Side-chain replacements in a minibinder against a Saccharospirillaceae acylphosphatase

The target is an acylphosphatase from Saccharospirillaceae, and the sequence used may represent a single domain of the protein. The binder is an 88-residue minibinder.

Target sequence: MLCMKAWVYGKVQGVGYRMYCRKRARELGVAGYAQNLPDGRVEVLMYGEEDALSAMIDSLHEGPRFSQVLGVDVERVSTGETPPQGFMTG

Starting binder sequence: MKKKSKSYAYILPAEERELLIELHELVEKNPKYEKEYDRLVKRLIRIRKEYRRKTKGPGIVERKPSDFSEEEREVLEEHRELRRKVLQ

Folding the sequences together gives this model.
């Protein structure tokens, strides 16, 4: 199990991006969250198996129909004391 | 000792990231540049998708400007030119 955080930028707020992330994460068995940032980016925390995270990152680059994803920056992070149990939007 | 993550994500240089974020915001405020911006954005997305396909591997890779193809460098320069136009 790995934990990663991604920052997605482009036309990614107000286009259903966070709900898209939740749907894909549930399909892939990935826990974490997707959250809008004040600067227009979406922050995505992802916890899951390596192959699932690879597929999730591919999905982040695609995005939903009306999004335009200019980039996805990804970093390995620690889960802290308790790994996430589901995938939340905020 | 091997410290590298597997390569399945790419982190952009800070200067490029800042350019892309700023230009997006500027064009939202100046819609007359929207068509030119959309063309550049779609081209950059296509170039980066091909880069990920060609270099796909396990882990995370920080991209450096020296890693950019000639085509990617040209499109990024066009983004900088558009930013200058919008800021006038």
């Amino acid at each position: 199990m790995l934990c990663m955080k991604a920052w997605v930028y482009g036309k990614v707020q107000g286009v259903g991006y966070r709900m898209y992330c939740r749907k894909r994460a549930r399909e892939l068995g990935v826990a974490g969250y997707a959250q809008n940032l004040p600067d227009g980016r979406v922050e995505v925390l992802m916890y899951g198996e390596e192959d699932a995270l690879s597929a999730m990152i591919d999905s982040l680059h695609e995005g939903p129909r009306f999004s335009q994803v200019l980039g996805v920056d990804v970093e390995r992070v620690s889960t802290g004391e308790t790994p996430p149990q589901g995938f939340m939007t905020g | 000792m091997k410290k590298k993550s597997k390569s399945y994500a790419y982190i952009l240089p800070a200067e490029e990231r800042e350019l892309l974020i700023e230009l997006h915001e500027l064009v939202e405020k100046n819609p007359k540049y929207e068509k030119e911006y959309d063309r550049l954005v779609k081209r950059l997305i296509r170039i980066r998708k091909e880069y990920r396909r060609k270099t796909k591997g396990p882990g995370i890779v920080e991209r450096k400007p020296s890693d950019f193809s000639e085509e990617e460098r040209e499109v990024l320069e066009e983004h900088r030119e558009l930013r200058r136009k919008v800021l006038q």

The modelled site on the target includes strand residues Met4, Tyr9, Gly40, Arg41 and Leu70 through Glu75. Loops contribute Gly10, Lys11, Pro38, Asp39, Gln68 and Val69, and helical residues Glu50, Ser54, Ile57, His61 and Glu62 complete the surface.

Nothing here is measured; every structure and every effect on binding is a computed prediction. Each variant is compared with the baseline, meaning the best design up to that point.

(1) The first variant, H24R+H79F, replaces binder His24 in helix 1 and His79 in helix 3. The starting design has no reliable placement on the target, so neither histidine can be assigned contacts. The pair is expected to strengthen the complex, and it becomes the baseline. Binder Arg24 hydrogen-bonds to the backbone of target Gly10 and Asp39 and rests against Gly10, while Phe79 makes no consistent target contact. Arginine's reach and hydrogen-bond donors plausibly suit these loops, but Phe79 could act through the binder's fold, and neither replacement is tested alone.

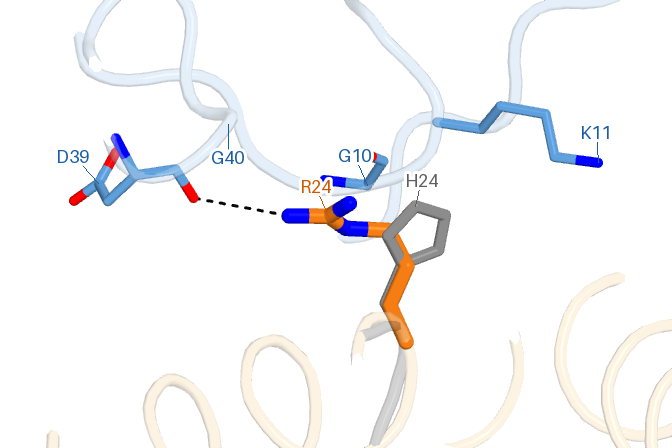
Binder replacement H24R beside target Gly10, Lys11, Asp39 and Gly40, with the old side chain in gray, the new one in orange and target residues in blue. Here and below, any dashes link polar atoms that lie close in one sampled model; the text follows the consensus of the predictions, so the two can differ.

(2) I60S replaces binder Ile60, a strand 2 residue that grazes target Val74 and Arg76. In the model, this replacement greatly weakens binding, and the baseline stands. The variant has no well-defined position on the target. Serine is smaller and more polar than isoleucine, so it may remove nonpolar packing that supports this strand, although the light target contacts alone do not explain so large a loss.

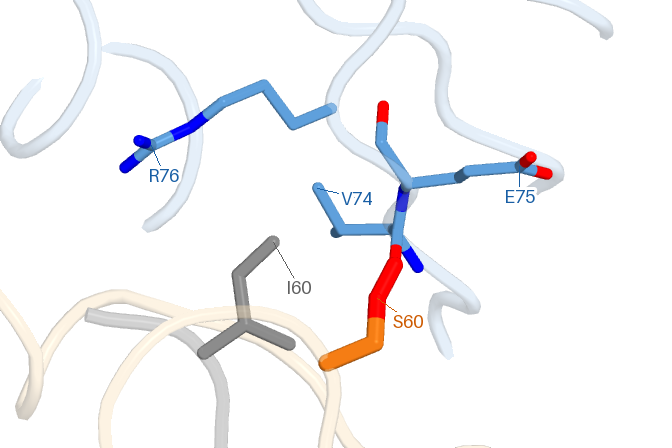
Binder replacement I60S with target Val74, Glu75 and Arg76.

(3) R17Q alters helix 1, where binder Arg17 lies against target Tyr9, forms a salt bridge with Asp73 and sits near the like charge of target Arg41. Relative to the baseline, the predicted outcome is a loss of binding, so Arg17 stays. No dependable bound arrangement emerges. Glutamine would relieve any repulsion from Arg41, but it cannot form the salt bridge, which suggests that the pairing with Asp73 and the packing against Tyr9 matter more.

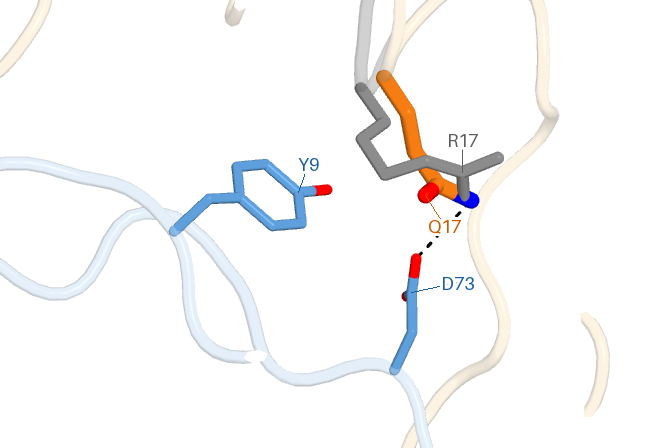
Binder replacement R17Q with target Tyr9 and Asp73.

(4) K49F replaces binder Lys49 in helix 2, which makes only marginal contact with target Glu62. The replacement is expected to weaken the complex severely and is dropped. The model cannot place this variant with confidence. Even a loose lysine may offer useful attraction to the nearby glutamate, whereas phenylalanine puts an uncharged, hydrophobic ring in that polar setting.

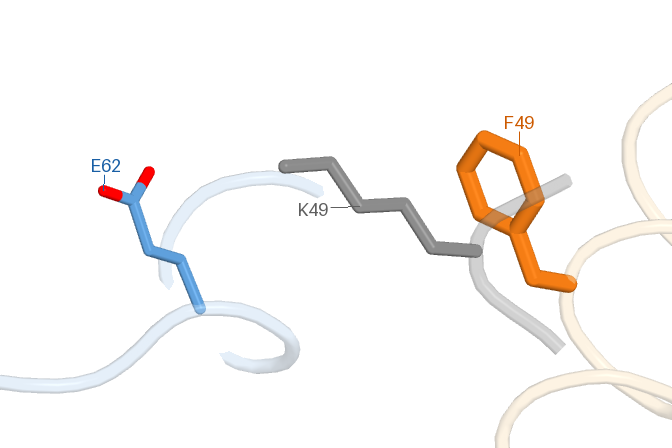
Binder replacement K49F with target Glu62.

(5) Y37L+D38Y changes neighbouring residues in helix 2. Binder Tyr37 lightly contacts target Gln68 and Leu70, and binder Asp38 brushes target Lys11 and Gln68. Together the replacements sharply reduce predicted binding, and neither is kept. The variant's docking is uncertain. Removing a negative charge near Lys11 may contribute, as may losing the aromatic ring at position 37, but this variant cannot separate the two effects.

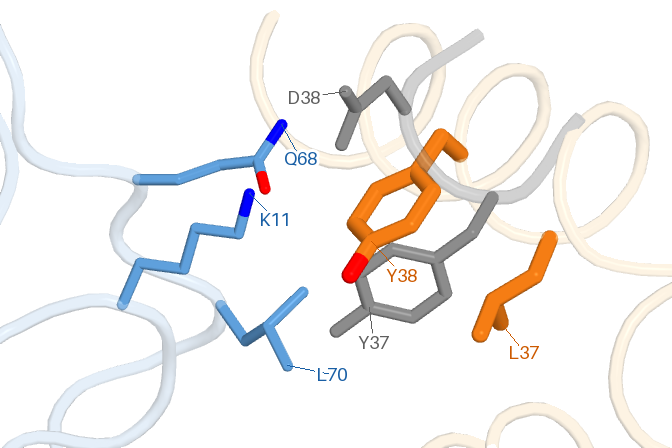
Binder replacements Y37L+D38Y with target Lys11, Gln68 and Leu70.

(6) R52N replaces binder Arg52, which extends from helix 2 to lie against target His61. The computed outcome against the baseline is a large loss, and Arg52 is retained. No trustworthy contacts can be assigned to the variant. Arginine has a long chain and a flat guanidinium group that can pack against a histidine ring, and asparagine is probably too short to do the same here.

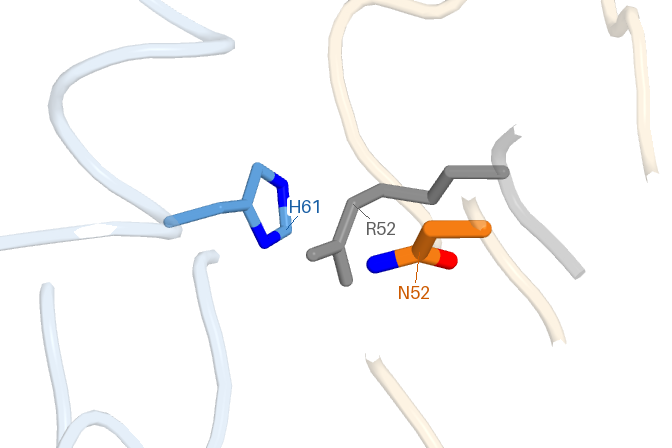
Binder replacement R52N with target His61.

(7) I45M replaces binder Ile45, a helix 2 residue packed against target Gln68. It is expected to leave the strength of the complex about unchanged, and the baseline keeps isoleucine. Met45 also packs against Gln68. The position appears to accept either a branched or a flexible nonpolar side chain of about this size, with no evident advantage for methionine.

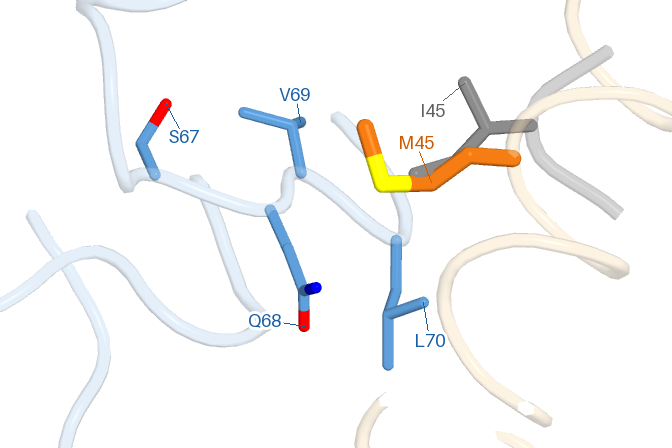
Binder replacement I45M with target Ser67, Gln68, Val69 and Leu70.

(8) I21Y alters helix 1 at binder Ile21, which sits against target Tyr9 and Arg41. The replacement weakens modelled binding and is not carried forward. The variant lacks a reliable binding geometry. Tyrosine can in principle stack with either target residue, but its large, rigid ring may not fit the space that isoleucine occupies.

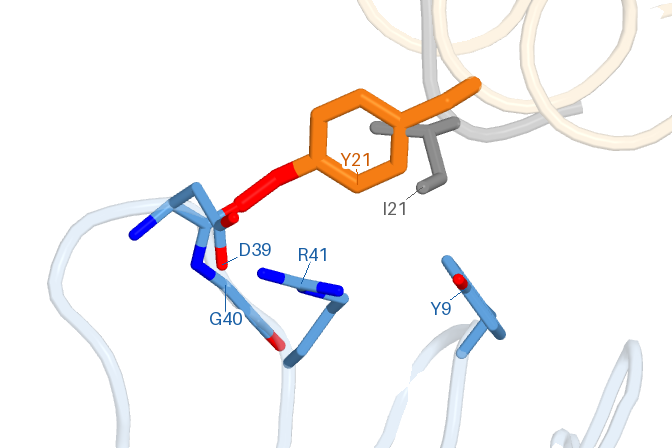
Binder replacement I21Y with target Tyr9, Asp39, Gly40 and Arg41.

(9) A9L replaces binder Ala9 in strand 1, which packs against target Val74. With the baseline as the reference, the predicted result is a loss, so alanine stays. The model no longer settles on a clear complex. Leucine is chemically compatible with valine, so the likelier difficulty is size: the extra bulk may hold the binder's strand away from the target.

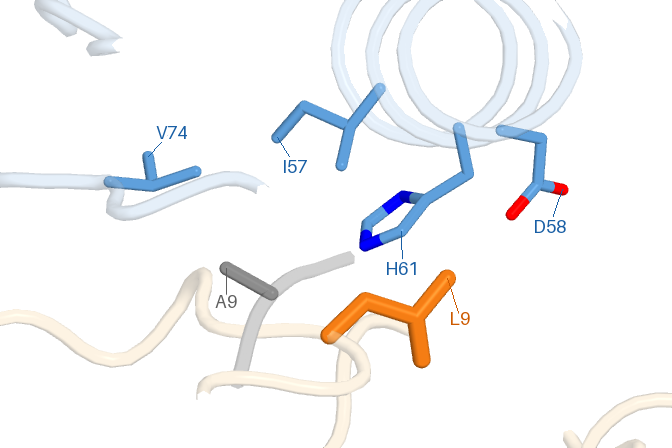
Binder replacement A9L with target Ile57, Asp58, His61 and Val74.

(10) Y8K replaces binder Tyr8, a loop residue that lies against target Met4 and Ile57 and hydrogen-bonds to target Glu50. The complex is expected to be much weaker, and the baseline is unchanged. The variant cannot be positioned reliably. Lysine might pair with Glu50, but it lacks the broad ring that probably makes tyrosine a good cover for the nonpolar patch at Met4 and Ile57.

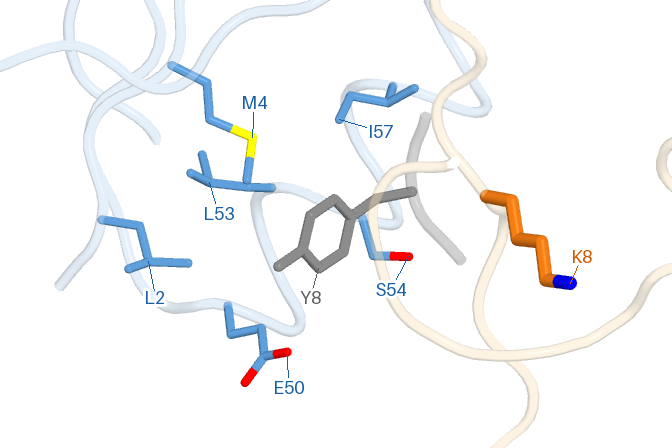
Binder replacement Y8K with target Leu2, Met4, Glu50, Leu53, Ser54 and Ile57.

(11) Y8R replaces the same binder tyrosine, with its contacts to target Met4, Ile57 and Glu50. Arginine lowers predicted binding relative to the baseline, though less severely than lysine, and Tyr8 remains. The bound arrangement is again uncertain. The two results suggest that a positive charge near Glu50 does not make up for the tyrosine's packing and hydrogen bond.

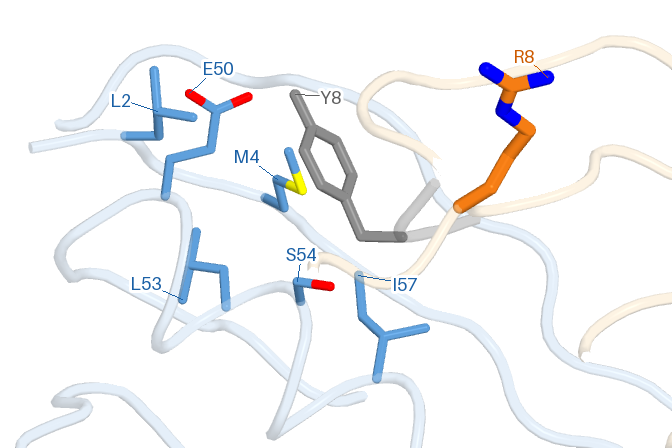
Binder replacement Y8R, laid onto the baseline pose, with target Leu2, Met4, Glu50, Leu53, Ser54 and Ile57.

(12) D38L changes only binder Asp38, the helix 2 residue in slight contact with target Lys11 and Gln68. The computed binding outcome is a loss, and aspartate is kept. No convincing placement is found for the variant. Both this replacement and the earlier Y37L+D38Y remove the carboxylate near Lys11, which is consistent with a useful electrostatic role for the acid.

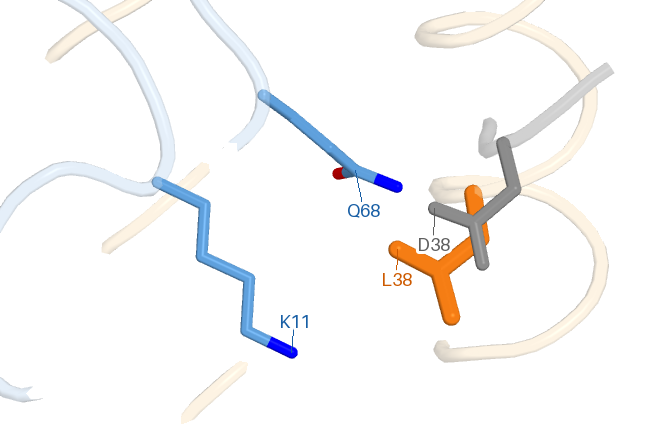
Binder replacement D38L with target Lys11 and Gln68.

(13) I21F returns to binder Ile21 and its packing against target Tyr9 and Arg41. Phenylalanine is expected to weaken the complex, so the baseline holds. The variant's position on the target is unresolved. Since both tyrosine and phenylalanine fare worse than isoleucine, the bulk or shape of the ring is a more likely cause than the tyrosine hydroxyl.

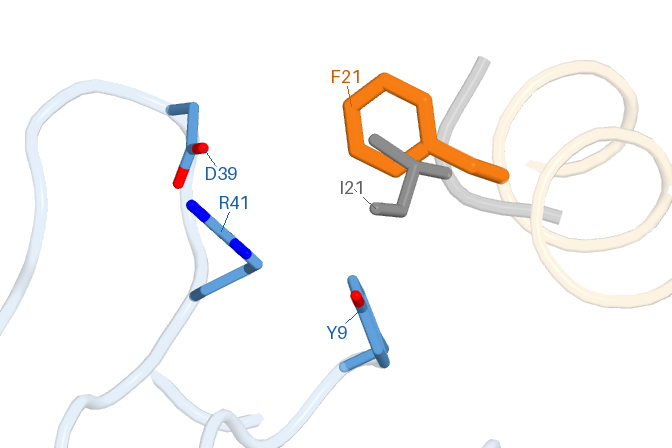
Binder replacement I21F with target Tyr9, Asp39 and Arg41.

(14) V41A replaces binder Val41 in helix 2, which rests against target Gln68 and Leu70. It greatly strengthens predicted binding and joins H24R+H79F in the baseline. Ala41 still packs against Gln68 but no longer against Leu70. Elsewhere, binder Ile11 now packs against target Asp73, binder Glu25 meets target Asp39, and binder Glu34 forms a salt bridge with target Lys11. Binder Arg24 loses its hydrogen bond to the backbone of target Gly10. Such scattered changes suggest that the smaller side chain lets the whole binder settle into a better fit.

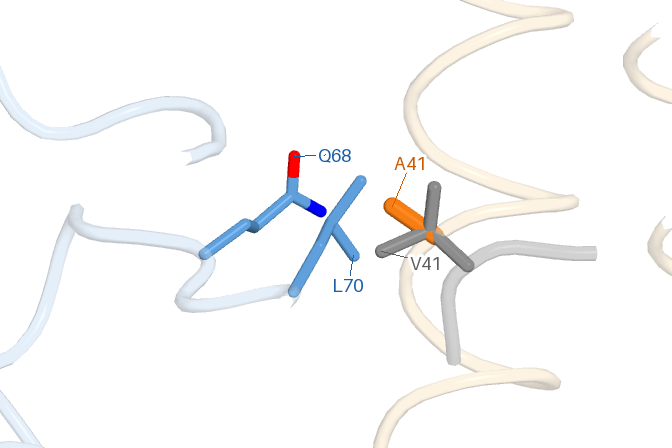
Binder replacement V41A with target Gln68 and Leu70.

(15) Y10D replaces binder Tyr10 in strand 1, which only skims target Val72. Against the updated baseline, the predicted outcome is a gain, and the replacement is carried forward. Asp10 has similarly slight contact with Val72. Binder Arg48 gains a hydrogen bond to target Tyr9, while binder Ile60 loses packing against target Glu75. The local contacts do not explain the gain, which may reflect an indirect adjustment of the interface.

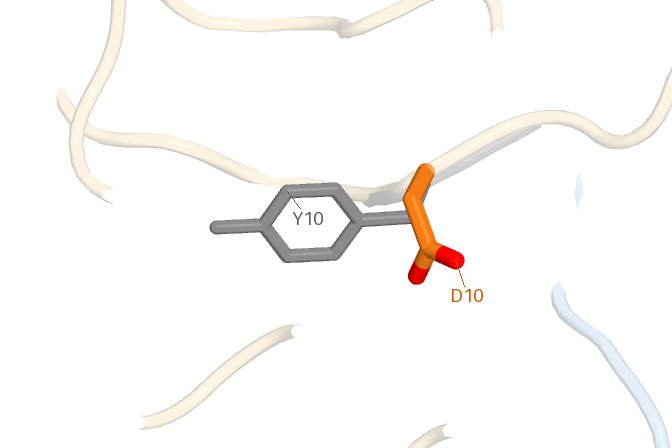
Binder replacement Y10D, with no target residue close enough to be drawn.

(16) L12M+E25V replaces binder Leu12, a loop residue that grazes target Tyr9, and binder Glu25 in helix 1, which packs against target Asp39. The pair leaves modelled binding about as it is and is not adopted. Met12 lightly contacts target Tyr9 and Asp73, and Val25 just reaches target Asp39 and Gly40. Both positions may be tolerant sites at the edge of the interface, although opposing effects could also cancel.

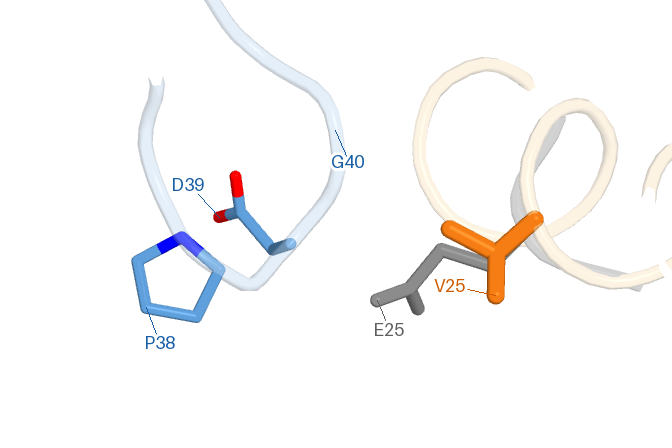
Binder replacement E25V with target Pro38, Asp39 and Gly40.

The best design overall is variant 15, which carries Y10D+H24R+V41A+H79F. It is predicted to bind far better than the starting design, and its interface is modelled with confidence.

Final binder sequence: MKKKSKSYADILPAEERELLIELRELVEKNPKYEKEYDRLAKRLIRIRKEYRRKTKGPGIVERKPSDFSEEEREVLEEFRELRRKVLQ

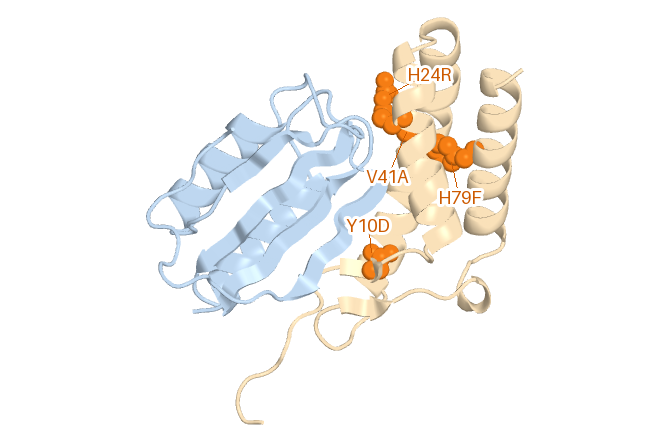
The whole final complex, with the target in pale blue, the binder in pale orange and the side chains that differ from the start as orange spheres.

The predictions favor a binder that covers the target's strands with closely fitted side chains. Binder Tyr8 lays an aromatic ring against target Met4 and Ile57, while the small Ala9 and the nonpolar Ile60 meet target Val74. The branched, aliphatic Ile21 fits against target Tyr9, Asp39 and Arg41. Beside target Gln68, binder position 41 does much better with alanine than with valine, and position 45 accepts isoleucine or methionine. Further packing comes from positions that are never varied: binder Ile11 against target Asp73, Leu20 against Tyr9 and Leu70, and Leu44 against Leu70.

Around this packing, the predictions favor long arginines and complementary charges. Binder Arg17 pairs with target Asp73 and lies against Tyr9, Arg48 hydrogen-bonds to target Tyr9 and the Leu70 backbone, and Arg52 rests on target His61. Binder Arg24, introduced together with Phe79, lies against target Gly10 and Lys11. The binder acids Glu34 and Asp38 both form salt bridges with that lysine. Lysine at binder position 49 and aspartate at position 10 are also preferred over the aromatic alternatives examined, despite little direct contact.

The changes to avoid, on these predictions, are added bulk at binder position 9, aromatic rings at 21 or 49, a basic residue in place of Tyr8, shorter polar residues at 17, 52 or 60, and loss of the acid at 38.